# Substitutions in a minibinder against a Photorhabdus LprI-like protein

The target is the lysozyme inhibitor LprI-like N-terminal domain-containing protein from Photorhabdus, possibly a single domain of it.

Target sequence: MKILFSIMIIFSSMAYAGQIDDSLDACLDKSFSTPDISLCYSNATDEWDKELNIEYKKLLNILDNNQRKELIRAQKSWLEYRDNYYSFLRDFYTRDGTMWGNLGAEKRMELVKEKVNNLKSLFDSVQPK

Starting binder sequence: VSVSSDEIFEALLDAIDEEPEHLDRIEDMFDALMNMPLEEFLASLTPEQREILDRAMRRAAAR

All structures and outcomes here are computed predictions, not measurements.

## Design 1: A32G+M34D

Does A32G+M34D compromise binding relative to the parent sequence, here the starting binder?

Prediction: Yes, severely, and no reliable pose emerges. In the parent, the binder's loop residue Met34 lies against target Tyr56, Lys76 and Leu79, while Ala32 makes no lasting contact. A short, charged aspartate probably suits that largely nonpolar spot poorly, though the glycine may also contribute.

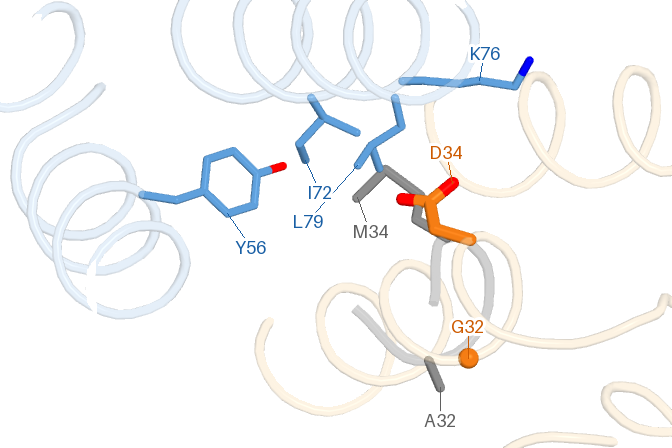
M34D and A32G by target Tyr56, Ile72, Lys76 and Leu79, with old side chains gray, new ones orange and target residues blue. The close-ups each come from a single predicted structure, whose polar contacts are dashed; only those that persist from model to model count as bonds in the text.

## Design 2: D17E+E27K

Does D17E+E27K improve binding to the target?

Prediction: No, it is a large regression, with no dependable pose. In the parent, binder Asp17 in helix 1 forms a salt bridge with target Lys69. Binder Glu27 in helix 2 pairs with target Arg68 and touches Leu60. Glutamate preserves the charge at 17, whereas lysine reverses it at 27, so repulsion from the arginine is a plausible cause.

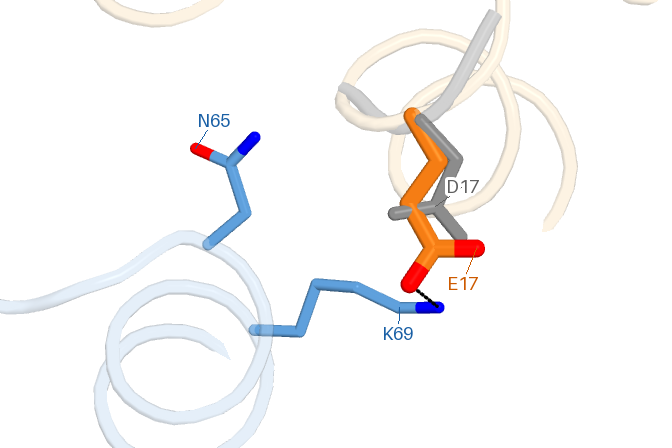
D17E beside target Asn65 and Lys69.

## Design 3: L13F+I16K

Does L13F+I16K bind more tightly or more loosely than the parent sequence?

Prediction: Much more loosely, and the binder cannot be placed with confidence. In the parent's helix 1, Leu13 rests on target Lys69 and Ile72, and Ile16 on target Asn65 and Lys69. Extra bulk at 13 or a positive charge beside the target's lysine could each spoil this fit.

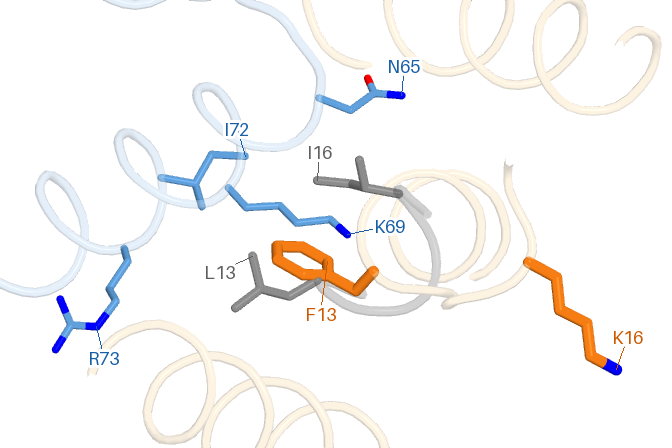
L13F and I16K by target Asn65, Lys69, Ile72 and Arg73.

## Design 4: M36G+E51D

How would you characterise the impact of M36G+E51D on the bound state?

Prediction: The bound state is stabilised. Neither binder position 36, in a loop, nor 51, in helix 4, touches the target steadily before or after, so contacts do not explain the gain. Both substitutions are carried forward into the new parent sequence.

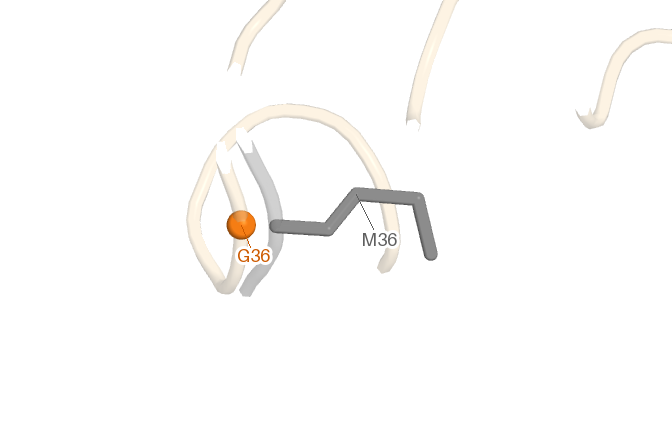
M36G, with no target residue close enough to draw.

## Design 5: A32G+L33N

Rank A32G+L33N against the parent sequence: which binds more strongly?

Prediction: The parent binds more strongly. Neither loop position holds a target contact in either design, but others change. Binder Asp6 and Met34 both let go of target Lys76, which may outweigh two apparent benefits: binder Asp28 pairs with target Lys57, and Asp6 escapes the like charge of target Glu80.

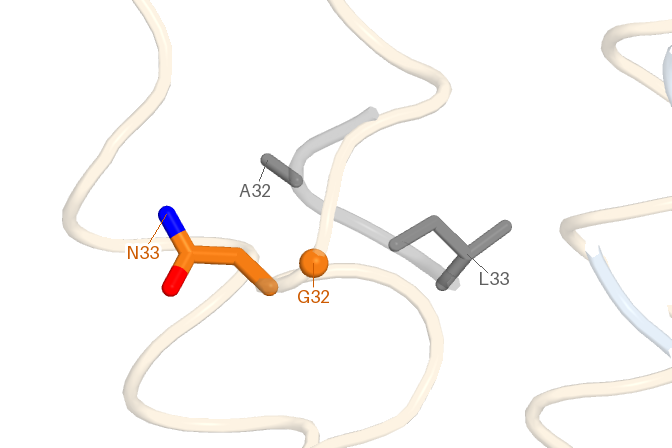
A32G and L33N, with the old binder overlaid on the new pose and no target residue near enough to draw.

## Design 6: L33N+M34D

Tell me if L33N+M34D compromises binding.

Prediction: Yes, badly, leaving no trustworthy pose. In the parent, binder Leu33 has no steady partner and Met34 leans on target Lys76. Both substitutions make a nonpolar loop residue polar. Each has already appeared in a lower-ranked design, so neither can be singled out.

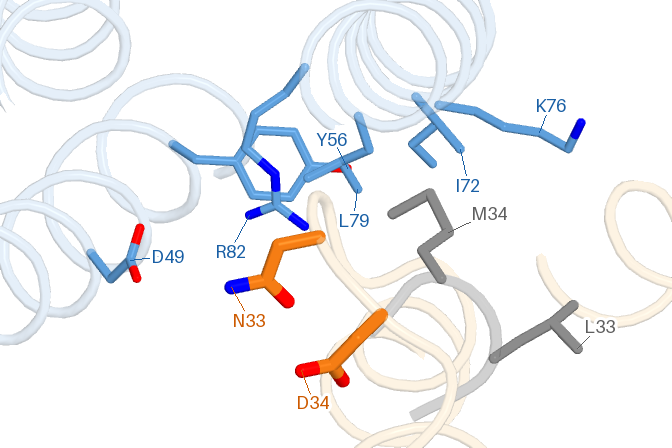
L33N and M34D, overlaid on the earlier pose, near target Asp49, Tyr56, Lys76, Leu79 and Arg82.

## Design 7: M29I+D51A

Does M29I+D51A represent an improvement in binding?

Prediction: No, a regression. Binder positions 29 and 51, in helices 2 and 4, stay clear of the target in both designs. Contacts offer no explanation, although a branched isoleucine or the loss of a charge might alter the binder's own fold.

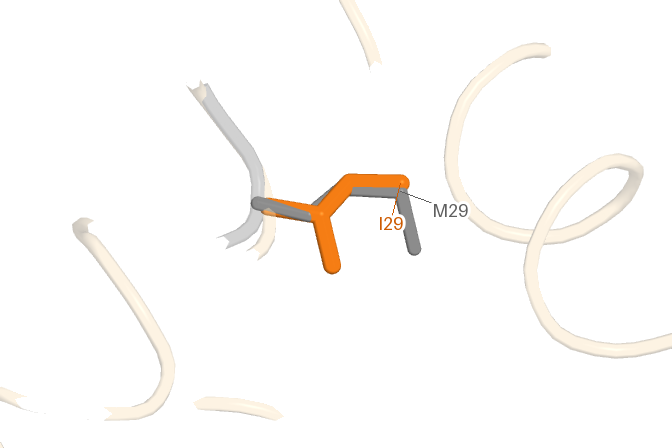
M29I, with no target residue within drawing distance.

## Design 8: E27L+L33N

Compared with the parent sequence, does E27L+L33N bind more tightly or more loosely?

Prediction: More tightly. Binder residue 27 trades its salt bridge with target Arg68 for packing against it, which an arginine's long hydrocarbon stem allows. Binder Asn33 hydrogen-bonds to the backbone of target Asp49, where Leu33 had no partner.

The pose shifts. Binder Ala32 settles against target Leu52 and Asn53, forming a backbone hydrogen bond with the latter. Binder Asp6 moves away from target Glu80, while binder Ile16 and Leu23 lose their packing on target Lys69 and Arg68, respectively. Better seating of the loop may explain the gain, but L33N brought no improvement with its earlier partners, so the credit goes to the pair. This becomes the parent sequence.

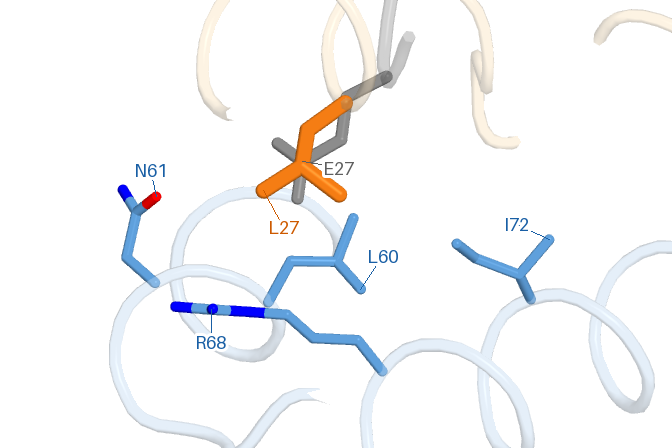
E27L among target Leu60, Asn61, Arg68 and Ile72.

## Design 9: L27F+N35D

What does L27F+N35D do to the bound state?

Prediction: It destabilises it. Binder Phe27 reaches target Lys57 and Leu60 as well as Arg68, but binder Asp31 loses its salt bridge to Lys57. In the loop, binder Asn35 had touched target Leu79 and hydrogen-bonded to Asp83. Asp35 instead pairs with target Arg82 while sitting near the like-charged Asp83. That repulsion, or crowding by the ring, may outweigh the added contacts.

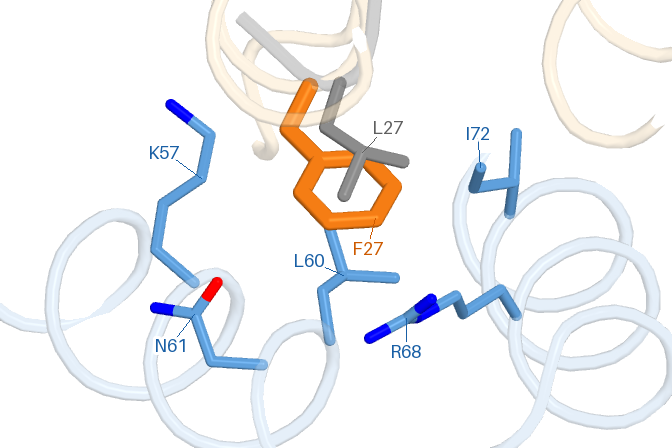
L27F among target Lys57, Leu60, Asn61, Arg68 and Ile72.

## Design 10: V3P+A32G

Which binds the target more strongly, V3P+A32G or the parent sequence?

Prediction: Neither; they look about equivalent. Binder position 3 stays away from the target. Binder Ala32 had nestled against target Leu52, Asn53, Tyr56 and Gln75, with backbone hydrogen bonds to Asn53 and Gln75, and Gly32 keeps none of this. Binder residues 31, 33 and 35 also lose polar links. The contacts leave it unclear why this costs so little, and the parent is retained.

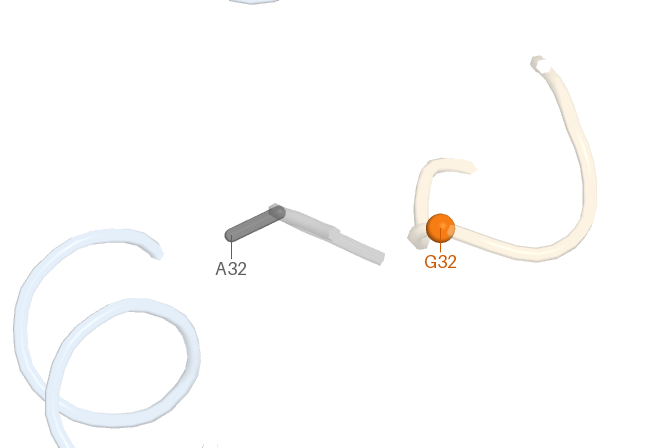
A32G, with the old binder overlaid on the new pose and no target residue close enough to show.

## Design 11: I16V+L23D

Is binding compromised by I16V+L23D?

Prediction: Yes, greatly. Binder Val16 still touches target Asn65, as Ile16 did. In helix 2, Leu23 only grazed target Asn65 and Arg68, whereas Asp23 forms a salt bridge with Arg68. Elsewhere, binder Asp17 gains packing on target Lys69 and binder Ala32 loses it on target Gln75. These changes hardly explain so large a drop. The two larger nonpolar side chains may help hold the binder's helices together.

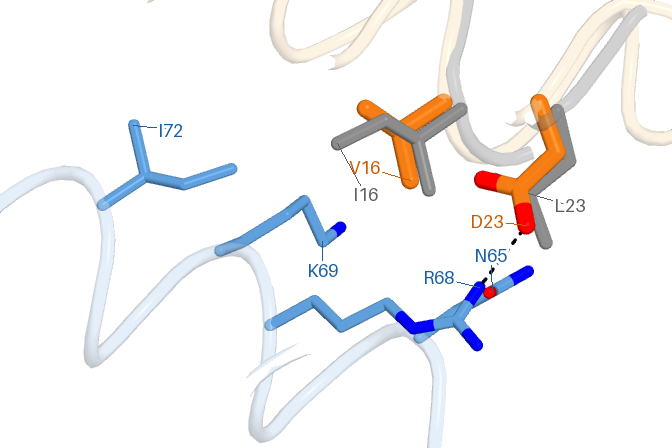
I16V and L23D by target Asn65, Arg68, Lys69 and Ile72.

## Design 12: E10L+L13F

Does E10L+L13F improve on the parent's binding?

Prediction: No, it is a major regression. Binder Glu10 in helix 1 had a salt bridge with target Arg73, and Leu10 finds no partner. Phe13 covers the same target residues as Leu13: Lys69, Ile72 and Arg73. Binder Phe9 slips off Arg73, and binder Ala32 loses contacts with target Tyr56 and Gln75. The missing charge pair could matter, but so could the ring's bulk, since both designs with L13F fare poorly.

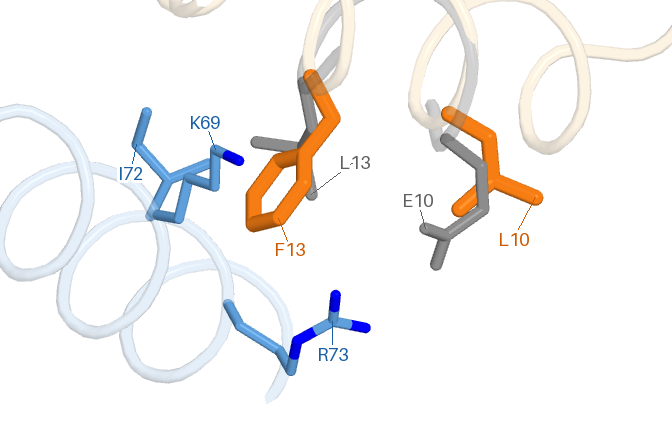
L13F and E10L against target Lys69, Ile72 and Arg73.

## Design 13: I16Y+D31E

Would I16Y+D31E hold the target more tightly or more loosely than the parent sequence does?

Prediction: Far more loosely, with no credible pose. In the parent, binder Ile16 touches target Asn65, and the loop's Asp31 pairs with target Lys57. Glutamate retains that charge, making the bulky tyrosine the likelier, though unproven, cause.

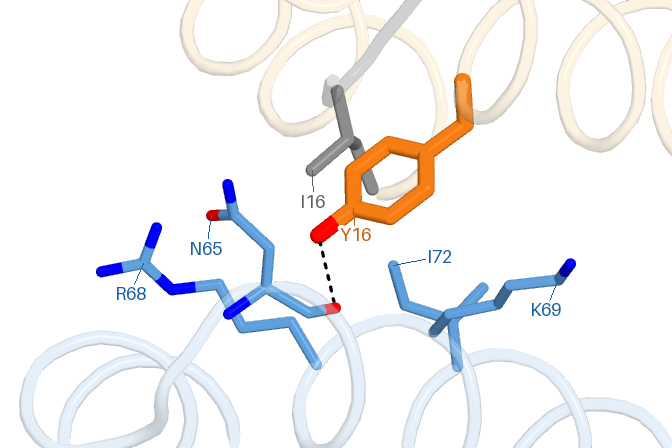
I16Y near target Asn65, Arg68, Lys69 and Ile72.

## Design 14: D17H+L27F

How does D17H+L27F affect the bound state?

Prediction: It is strongly destabilised, and the pose is uncertain. Histidine removes the negative charge that binder Asp17 offers target Lys69, while phenylalanine enlarges the binder residue lying on target Arg68. L27F still allowed a pose in design 9, so losing the salt bridge may add to the damage.

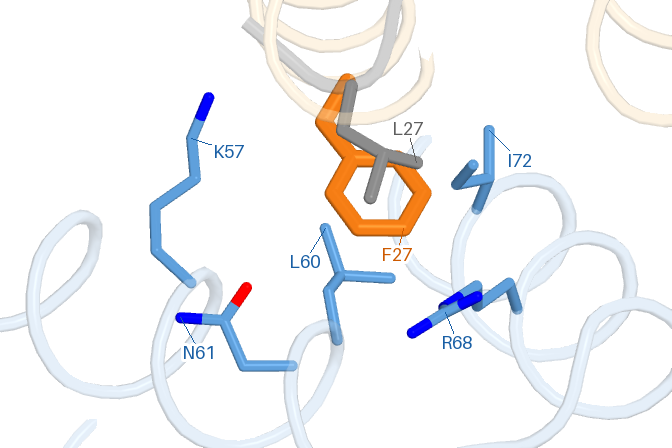
L27F, overlaid on the earlier pose, among target Lys57, Leu60, Asn61, Arg68 and Ile72.

## Design 15: A32G+G36K

Rank A32G+G36K against the parent sequence for binding strength.

Prediction: The variant appears stronger. Binder Gly32 gives up alanine's packing but keeps the backbone hydrogen bonds to target Asn53 and Gln75. Binder Phe30 gains a backbone hydrogen bond with target Lys57, and binder Asn33 gains one with target Arg82 while packing on Asn53. The links from binder Asp31 to target Lys57 and binder Asn35 to target Asp83 disappear.

Position 36 touches the target neither as glycine nor as lysine. Since A32G gave no gain with other partners, the two substitutions may reshape the loop together. Both pass into the new parent sequence.

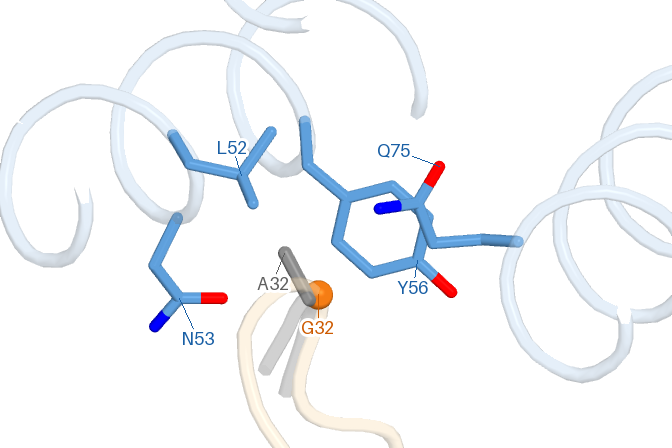
A32G beside target Leu52, Asn53, Tyr56 and Gln75.

## Design 16: V3P+M34D

Tell me if V3P+M34D compromises binding.

Prediction: Yes, severely, and no convincing pose remains. In the parent, binder Val3 makes no steady contact and Met34 merely brushes target Leu79, so lost packing explains little. V3P was tolerated in design 10, whereas every design with M34D loses its pose. Aspartate here may disturb the loop itself.

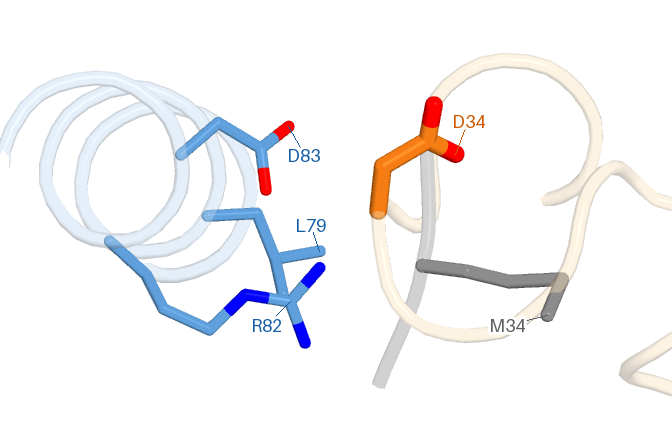
M34D near target Leu79, Arg82 and Asp83.

## Design 17: N33F+L38D

Is N33F+L38D an improvement in binding?

Prediction: No, a regression. Binder Asn33 had packed against target Asp49, Leu52 and Asn53 and hydrogen-bonded with Asp49 and Arg82. Phe33 only skims target Lys76. Position 38, in binder helix 3, has no contact either way.

Binder Leu27 and Phe30 lose their backbone bonds to target Lys57, and Leu27 leaves target Arg68. Binder Asp31 regains Lys57 and binder Met34 packs on target Lys76 and Leu79, apparently without making up for the lost hydrogen bonds.

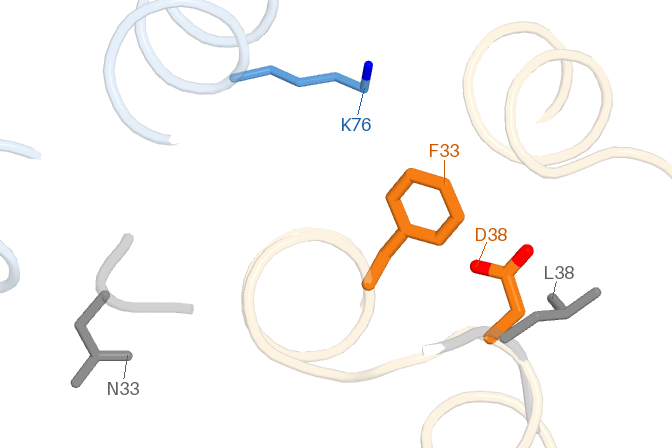
N33F and L38D with target Lys76, the old binder overlaid on the new pose.

## Design 18: L23A+N33F

Does L23A+N33F bind more tightly or more loosely than the parent sequence?

Prediction: Much more loosely. Binder Ala23 loses leucine's faint contact with target Asn65 and Arg68, and Phe33 again replaces asparagine's network with a glancing touch on target Lys76. The pose shifts, breaking backbone bonds from binder residues 27 and 30 to target Lys57 and from 32 to target Asn53. Binder Asp31 pairs with Lys57 and Met34 meets target Tyr56 and Lys76, as in the starting design. The steeper fall than in design 17 suggests that Leu23 matters beyond its slight contacts.

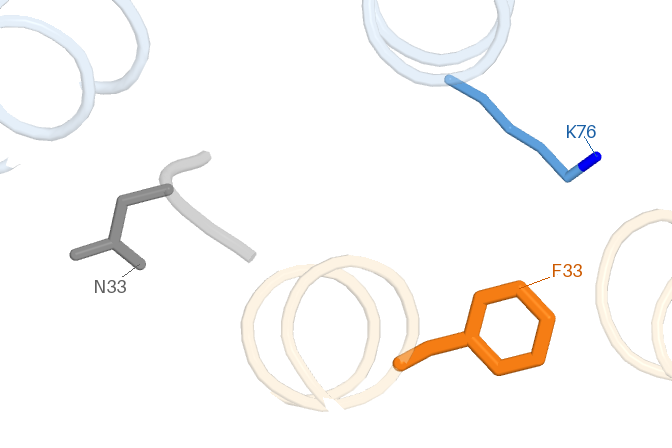
N33F with target Lys76, the old binder overlaid on the new pose.

## The final design and what the target favors

Design 15 is the best overall. It differs from the start by E27L+A32G+L33N+M36K+E51D, has a confidently modelled interface and is predicted to bind far better.

Final binder sequence: VSVSSDEIFEALLDAIDEEPEHLDRILDMFDGNMNKPLEEFLASLTPEQRDILDRAMRRAAAR

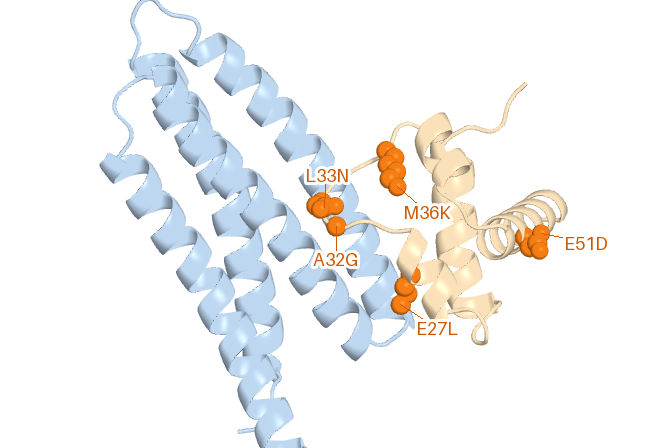
The final complex, with the target pale blue, the binder pale orange and side chains that differ from the start as orange spheres.

The predictions favor a nonpolar binder face flanked by acidic residues. Binder Phe9, Leu13 and Phe30 gather on target Ile72, with Phe9 also covering Arg73 and Lys76, although neither phenylalanine is varied here. Binder Glu10 and Asp17 pair with target Arg73 and Lys69. Medium-sized aliphatic residues suit binder positions 16 and 27, with isoleucine against target Asn65 and leucine against target Arg68.

In the binder's loop, they favor small or polar residues that allow hydrogen bonding: Gly32, alongside Lys36, to reach target Asn53 and Gln75, and Asn33 to reach target Asp49 and Arg82. Binder Asn35 rests on target Leu79. Binder Leu23 and Met34 seem worth keeping despite their slight contact.

The predictions disfavor aspartate at binder position 34, aromatic rings at 13, 16, 27 and 33, lysine at 16 or 27, smaller residues at 23, and loss of the acids at 10 and 17. Because the substitutions come in pairs, each warning is an inference. A new salt bridge or a wider contact patch does not by itself ensure better predicted binding.